# A helical minibinder against FliW

The target was the flagellar assembly factor FliW from a Rickettsiales bacterium, possibly represented here by a single domain. Its binding site was a broad surface of strands and loops, mixing hydrophobic patches with polar and charged side chains. The binder was an 89-residue helical miniprotein. All structures and changes in binding came from computation, not experiment.

Target sequence: MLTQEYHMPETGSAPMPPIAASNDNEVIDTRFGKVTLNRKNPVVFPNGLLGFPDKFQYCLTTFPAEKLAKFKLLQSLEDTELSFITLPLELDNKILERADIELGCKDLDIPLKDLTLLLIVTVHRMGDHVRLSVNARAPLFVHAEKRVASQYVFHNPKYDIQHMITL

Starting binder: QREEVYALFSPEERRRLRRQRRRNEELLRENDGAELREQNRSALPGLDSDELSSLGPDEIARESRFLHQLFIATATGDEELLRRLRRER

Here is the predicted structure of the unmutated complex.
């Protein structure tokens, strides 16, 4: 028996509906290992991502390890070598000001209750360890219900392209 | 192609999509647009262009998997895996 849907008290990173188990799940090999995708539930970027303007269909899925639950994998359905680690943000995060998130939502016609907000993660090799950064200048705004998304560039340079994080 | 994707949307939605594309293009011209485009290109592998050009496909796959394991260890705080990965390099 499936559990009832959990209602979040504040929406700004609306949970993506779970991918239905079964029908067209496919396992592919990626740079992150084997990943399960459902090609019937894409997130469409009609304008692509910066640097990838002609790749439109992605799958947003969880990493298999529970300890990575704070991250989500954004995997191209058009290029198996193209994938991004993303960090979902809440509306009351410490990286993006709520007013700027609201302005992006207005520009993109995304109700706040339907917003999934993601930052692309970059892994930086520091000798024998890594540091992580997120692109706070150009977050991904996803309409969770329509499964349509945009990479939205903020005008204000206070938001760093490589905003370092400690997790 | 983009025109086929746009056909999935209403005329009002298509106008909004075109406006947003033009907005991003304008901002990319005025600011650090080359860095923004390059950031997405480099976000996954963590390898610079010289490393990528000097490696074959199997080597790129191994390096990318190694960096993915480092990411996992860092994000989860798995000190044992970090020690193992450092030793294997």
């Amino acid at each position: 028996m499936l559990t009832q849907e959990y209602h979040m008290p504040e929406t700004g990173s609306a949970p993506m509906p779970p991918i239905a188990a079964s029908n067209d799940n496919e396992v592919i090999d990626t740079r992150f290992g084997k990943v399960t995708l459902n090609r019937k539930n894409p997130v469409v970027f009609p304008n692509g991502l910066l640097g990838f303007p002609d790749k439109f269909q992605y799958c947003l899925t969880t990493f298999p390890a529970e300890k990575l639950a704070k991250f989500k994998l954004l995997q191209s359905l058009e290029d198996t070598e193209l994938s991004f680690i993303t960090l979902p943000l809440e509306l009351d995060n410490k990286i993006l000001e709520r007013a700027d998130i609201e302005l992006g939502c207005k520009d993109l016609d995304i109700p706040l209750k339907d917003l999934t907000l993601l930052l692309i993660v970059t892994v930086h090799r520091m000798g024998d360890h890594v540091r992580l950064s997120v692109n706070a200048r150009a977050p991904l705004f996803v309409h969770a219900e329509k499964r349509v998304a945009s990479q939205y560039v903020f005008h204000n340079p206070k938001y760093d392209i490589q905003h370092m994080i400690t997790l | 192609q983009r025109e086929e994707v746009y056909a999935l949307f209403s005329p009002e939605e298509r106008r909004r999509l075109r406006r947003q594309r033009r907005r991003n293009e304008e901002l990319l011209r005025e600011n650090d647009g080359a860095e923004l485009r390059e950031q997405n290109r480099s976000a996954l592998p963590g390898l610079d262009s010289d490393e990528l050009s000097s490696l074959g496909p199997d080597e790129i796959a191994r390096e990318s998997r190694f960096l993915h394991q480092l990411f996992i260890a860092t994000a989860t705080g798995d000190e044992e895996l970090l020690r193992r990965l450092r030793r294997e390099r």

Each variant was compared with the parent sequence, meaning the best design up to that point. Mutations always refer to the binder.

## Near target L50, R125 and Q162

The L28→W variant was predicted to lose affinity. Leucine 28, in binder helix 2, rested against target L50, and tryptophan reached only that same partner. The larger ring may have been harder to accommodate while offering nothing extra, so leucine stayed.

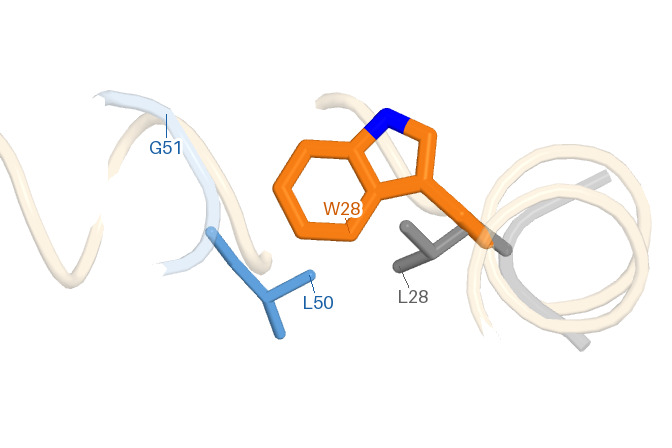
L28→W beside target L50 and G51, with the old side chain in gray, the new one in orange and target residues in blue. Each close-up shows one of several predicted models, with close polar atoms joined by dashes; the text goes by what most predictions agree on, which may be fewer bonds.

Put simply, E63→F made the modelled binder stick about as tightly as before. The glutamate in helix 5 only grazed target R125, and phenylalanine found no lasting partner. Little seemed to be at stake here, and the mutation was not kept.

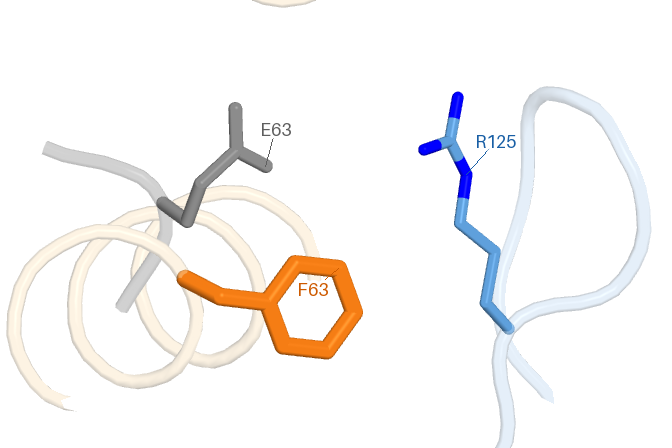
E63→F with target R125.

Predicted binding with Q39→E improved. Both side chains, in helix 3, hydrogen-bonded to target T122 and Q162 and lay against target I161 and Q162, so the contacts alone did not explain the gain. One possibility is that a charged carboxylate accepted those hydrogen bonds more strongly than the neutral amide. This variant became the parent sequence.

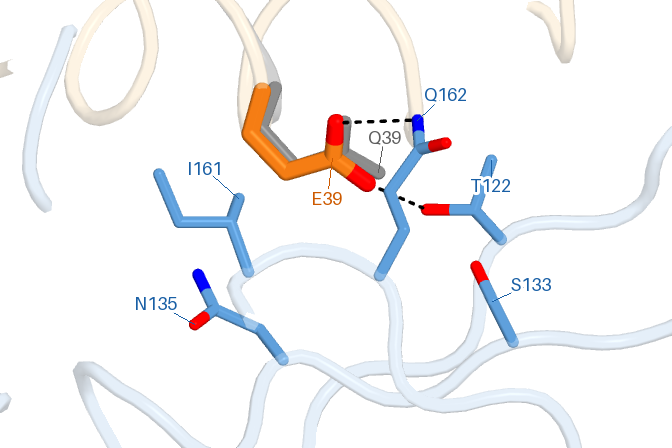
Q39→E among target T122, I161 and Q162.

## The hydrophobic patches and their borders

Introducing L17→Q + F71→I decreased the computed affinity. In helix 2, glutamine preserved the leucine's contacts with target P46 and N47 and added a hydrogen bond to N47. The change in helix 5 was more drastic. Binder F71 had nestled among the target's L68, F71, I85, V123 and L132, whereas isoleucine reached only V123. An underfilled pocket was the likelier cause, although the mutations were not separated, and neither was kept.

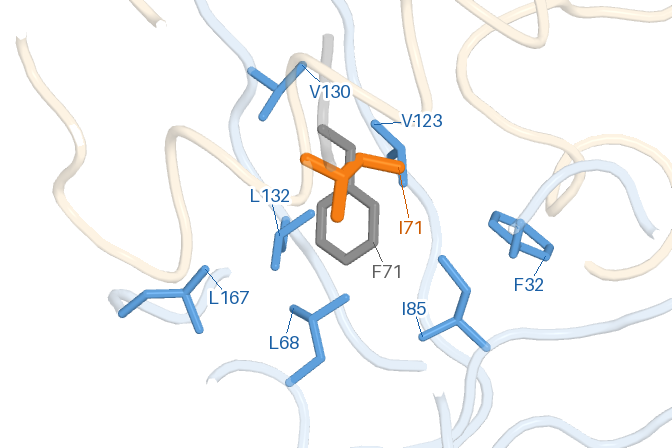
F71→I in the pocket around target L68, I85, V123 and L132.

With L44→F + F66→Y, the binder's engagement with the target was expected to be preserved. At position 44 in helix 3, phenylalanine retained the backbone hydrogen bond to target R31 and the contact with L82, while trading target F52 and S83 for R31, E81 and F84. Tyrosine 66 leaned on target R125 just as phenylalanine had. The pair looked like an even exchange, and the parent sequence stood.

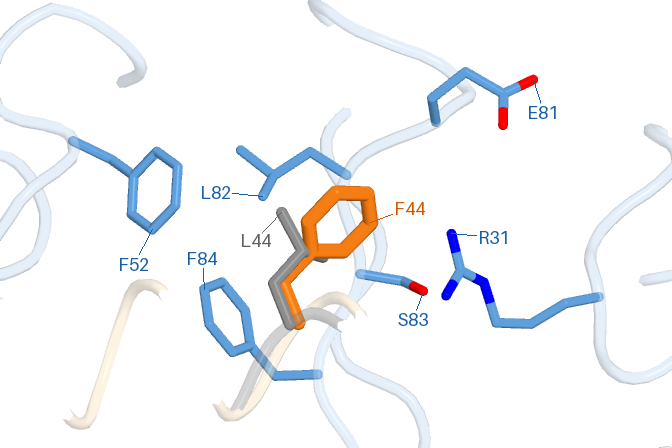
L44→F with target R31, F52, E81, L82, S83 and F84.

The Y6→E + F71→I variant lost affinity in the prediction. Tyrosine 6, in helix 1, had covered target P46 and hydrogen-bonded to N47, and glutamate did neither. Isoleucine 71 again reached only part of its pocket, this time target I85 and V123. Either loss could have mattered, though both variants carrying F71→I had now fallen behind. The pair was dropped.

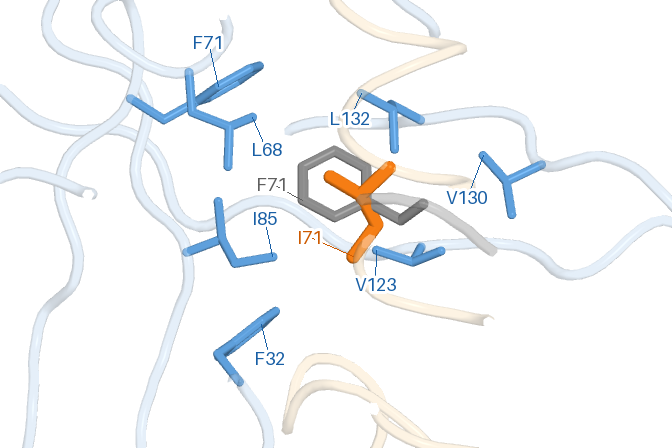
F71→I with target L68, F71, I85, V123 and L132.

Q20→L + L67→V made the binder stick more tightly in the model. Glutamine 20, in helix 2, had touched target L108 and hydrogen-bonded to S150. Leucine gave up that bond and settled against both D107 and L108 of the target. In helix 5, valine 67 kept the leucine's partners, target V123 and R125. A nonpolar fit at position 20 may have been worth more than the hydrogen bond, but the smaller valine could also have contributed. Both mutations joined Q39→E in the parent sequence.

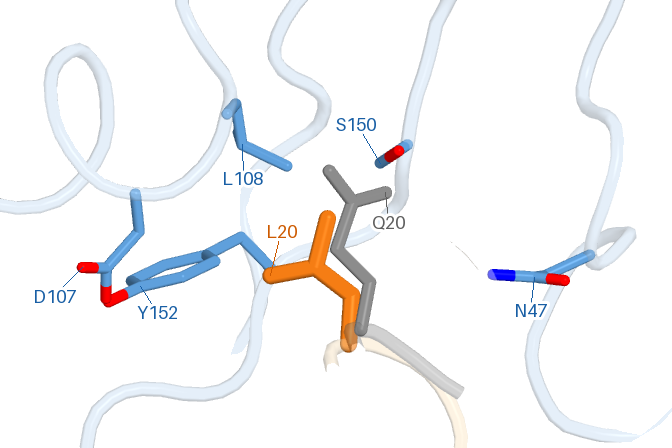
Q20→L near target D107, L108 and S150.

## Around binder D32, N40 and H68

Computed binding with N40→Q + R41→A worsened. Asparagine 40, in helix 3, hydrogen-bonded to target Q151 and the backbone of L50 while touching target F52 and F84. The longer glutamine held those bonds but left the aromatic rings for target I120. Alanine 41 still touched target F52 but lost the arginine's hydrogen bond to the G51 backbone. Either change could have loosened the grip on this target loop, and neither was retained.

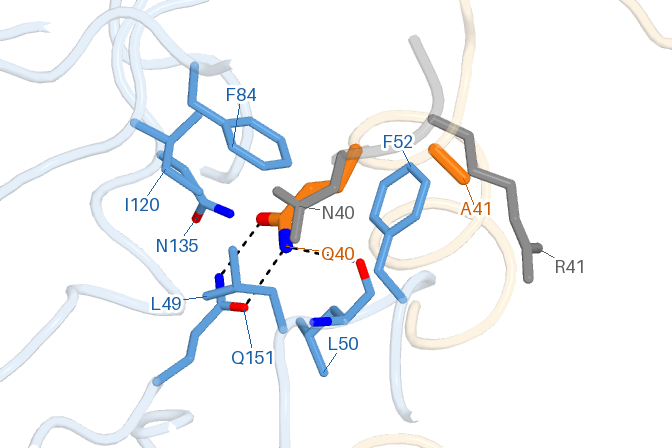
N40→Q + R41→A near target L50, F52, F84, I120 and Q151.

Introducing N40→Q + H68→F also lowered the predicted affinity. Glutamine again kept its hydrogen bonds and exchanged target F52 for I120, though it stayed in touch with F84. Histidine 68, in helix 5, had hydrogen-bonded to target R31 and rested against R31, F32 and V123. Phenylalanine kept target F32 and reached target F63 and I85, but could not supply the hydrogen bond. The blame could not be divided, and the parent sequence stayed.

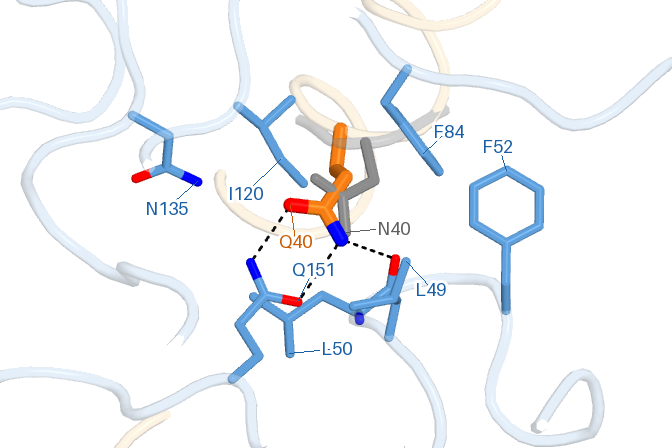
N40→Q with target L50, F52, F84, I120 and Q151.

When the binder took on D32→L + G46→A, its modelled engagement was severely impaired. Aspartate 32, in the loop before helix 3, formed a salt bridge with target R137 and touched I161. Leucine could only lie against the arginine, leaving that charge without its partner. Glycine 46, in the loop after helix 3, had skimmed target V123, and alanine made no steady contact. Glycine permits backbone angles that are costly for alanine, so loop strain may have compounded the lost salt bridge. Both mutations were discarded.

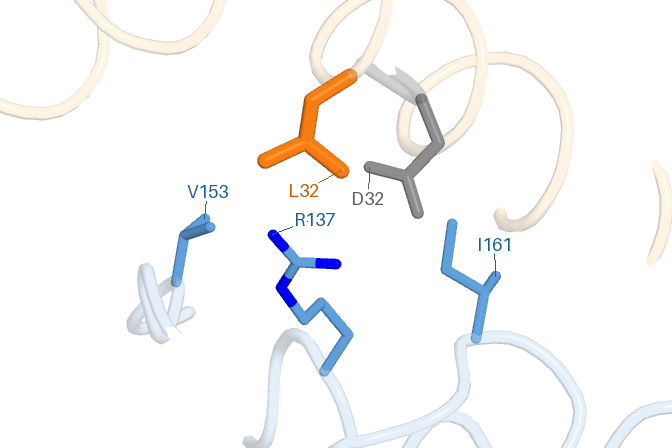
D32→L beside target R137, V153 and I161.

The variant with H68→F alone was predicted to lose affinity. The new ring touched target F32 and F63 but gave up V123 and the hydrogen bond to R31. This position apparently called for a polar ring that could serve both the arginine and the hydrophobic surface. The mutation was not kept, and by itself it could have accounted for the decline seen when it was paired with N40→Q.

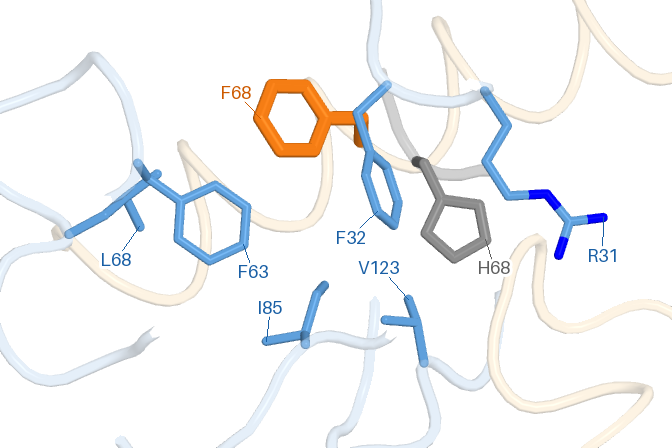
H68→F with target R31, F32, F63 and V123.

L17→F + H68→F left the modelled binder sticking less tightly. Phenylalanine 17 maintained the contacts with target P46 and N47 and extended to V148. Phenylalanine 68 again lay among target F32, F63 and I85 with no bond to R31. The added contact in helix 2 evidently did not make up for replacing the histidine, and the pair was set aside.

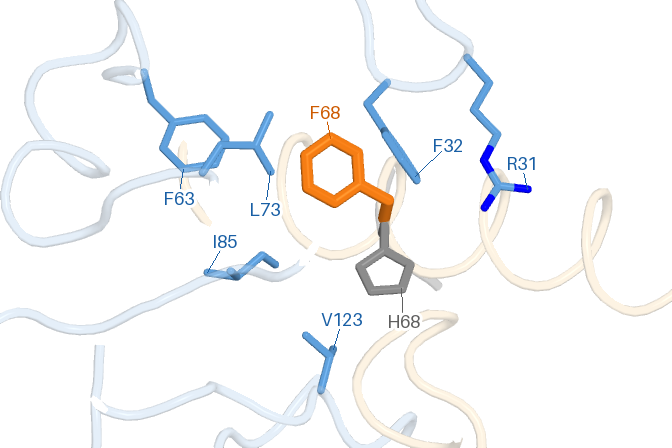
H68→F among target R31, F32, F63, I85 and V123.

Predicted binding with D32→F + T74→V worsened. Phenylalanine 32 lay against target R137 and V153, at the expense of the salt bridge, while position 74 in helix 5 switched from target L167 to V130. As in the variant with D32→L, binder N40 lost touch with target F52 and F84. The recurrence suggested that the aspartate helped seat helix 3, although it was never mutated alone. The parent sequence was unchanged.

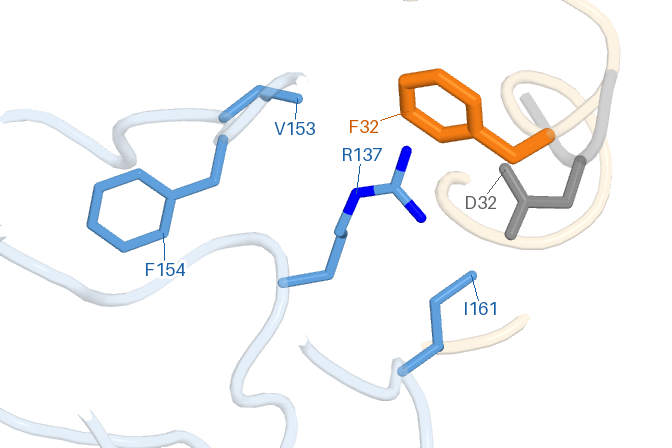
D32→F with target R137, V153 and I161.

Introducing F66→W + H68→D reduced the expected affinity. Tryptophan 66 had the same partner as phenylalanine, target R125. Aspartate 68 formed a salt bridge with target R31 and still touched F32, but no longer reached V123. If position 68 was responsible, charge pairing could not replace the histidine's shape, though the bulky tryptophan might also have been at fault. Neither was carried forward.

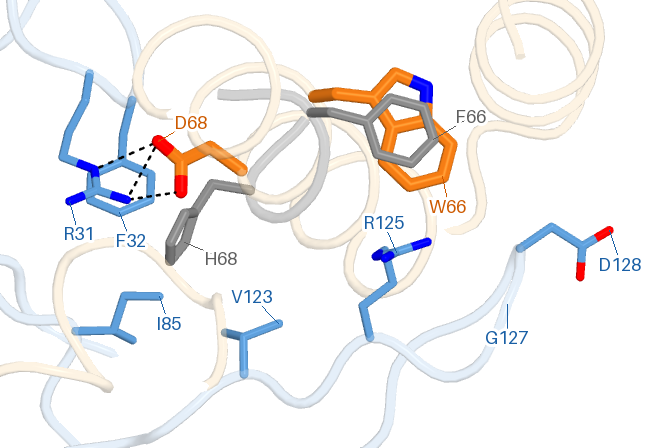
F66→W + H68→D with target R31, F32, V123 and R125.

## Along helices 2, 3 and 5

With L17→F alone, engagement was predicted to be preserved. The ring again added target V148 to the existing contacts with P46 and N47, to no clear benefit, so leucine stayed. This supported the reading that H68→F had caused the decline when the two were combined.

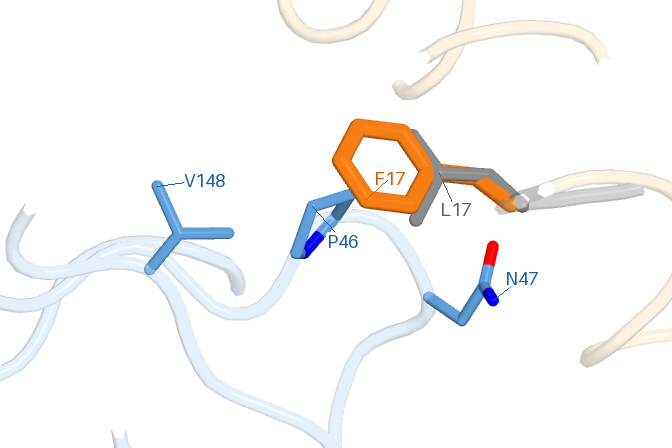
L17→F with target P46, N47 and V148.

The L28→Q + G46→A variant suffered a large loss of computed affinity. Polar glutamine only brushed target L50, where leucine had made a hydrophobic contact, and binder H68 lost its hydrogen bond to target R31. Alanine 46 skimmed target V123 just as glycine had, so its own contacts explained little. Still, both variants containing G46→A had fallen steeply, which hinted at a backbone requirement for glycine. The pair was rejected.

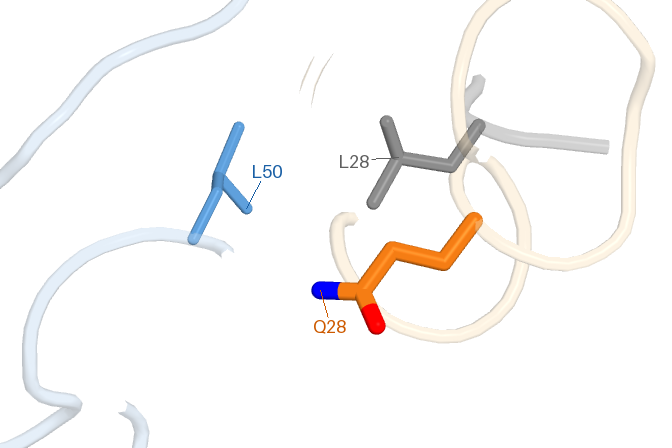
L28→Q beside target L50.

Put simply, F71→T + R89→L made the modelled binder stick far less tightly. The binder shifted on the target, and threonine 71 ended up against target K72 and P88, outside the pocket that phenylalanine had filled. At the binder's C terminus, leucine 89 removed a like-charge approach to target R125 and met target K113. Any electrostatic relief was probably overwhelmed by the loss of the aromatic anchor, and neither mutation was kept.

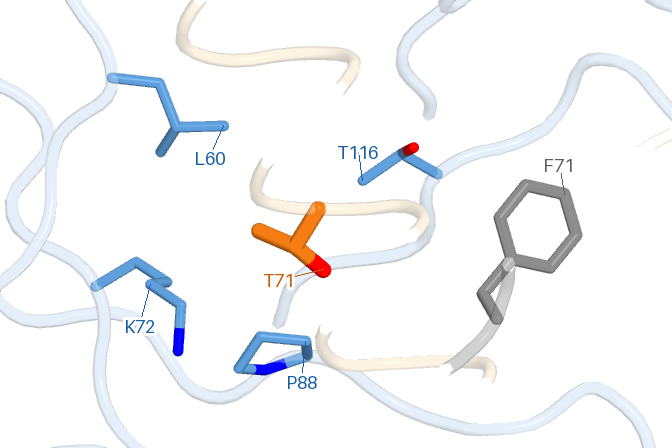
F71→T near target K72 and P88, with the old binder laid onto the new pose.

Predicted binding with E35→R worsened. Arginine, in helix 3, made fuller contact with target I161 than glutamate had, but binder L36 lost target V153, binder A43 lost target T122, and binder L44 lost its backbone hydrogen bond to target R31. The charge reversal may have unsettled the helix, although the local contact did not show how. Glutamate was retained.

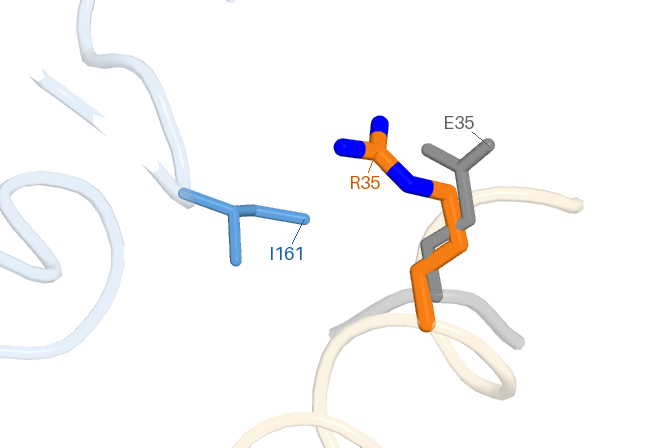
E35→R beside target I161.

## The assembled interface

The best design carried Q20→L + Q39→E + L67→V. It was predicted to bind far better than the starting binder, with a confidently modelled interface.

Final binder: QREEVYALFSPEERRRLRRLRRRNEELLRENDGAELREENRSALPGLDSDELSSLGPDEIARESRFVHQLFIATATGDEELLRRLRRER

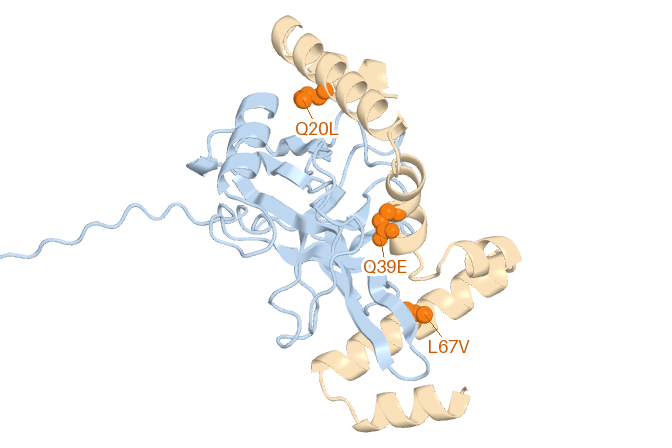
The whole final complex, with the target in pale blue, the binder in pale orange and side chains that differ from the start as orange spheres.

## What FliW wants from a binder

The predictions favored a large aromatic residue at binder position 71, filling the pocket around target L68, I85, V123 and L132. Nearby, histidine suited position 68, where it combined a fitted ring with a hydrogen bond to target R31. Glutamate was preferred over glutamine at 39, facing target T122 and Q162, and leucine at 20 with valine at 67 was favored as a pair. Leucine also suited position 28, against target L50.

Evidence from paired mutations further favored keeping binder D32 opposite target R137, N40 and R41 along the target's L50–F52 loop, Y6 over target P46, and the flexible G46. Binder positions 17 and 63 tolerated phenylalanine without predicted gain, as did 44 alongside tyrosine at 66.

The changes to avoid, according to the models, were shrinking the anchor at 71, replacing the glycine at 46, putting a positive charge at 35, and trading the polar contacts at 32 or 68 for hydrophobic bulk.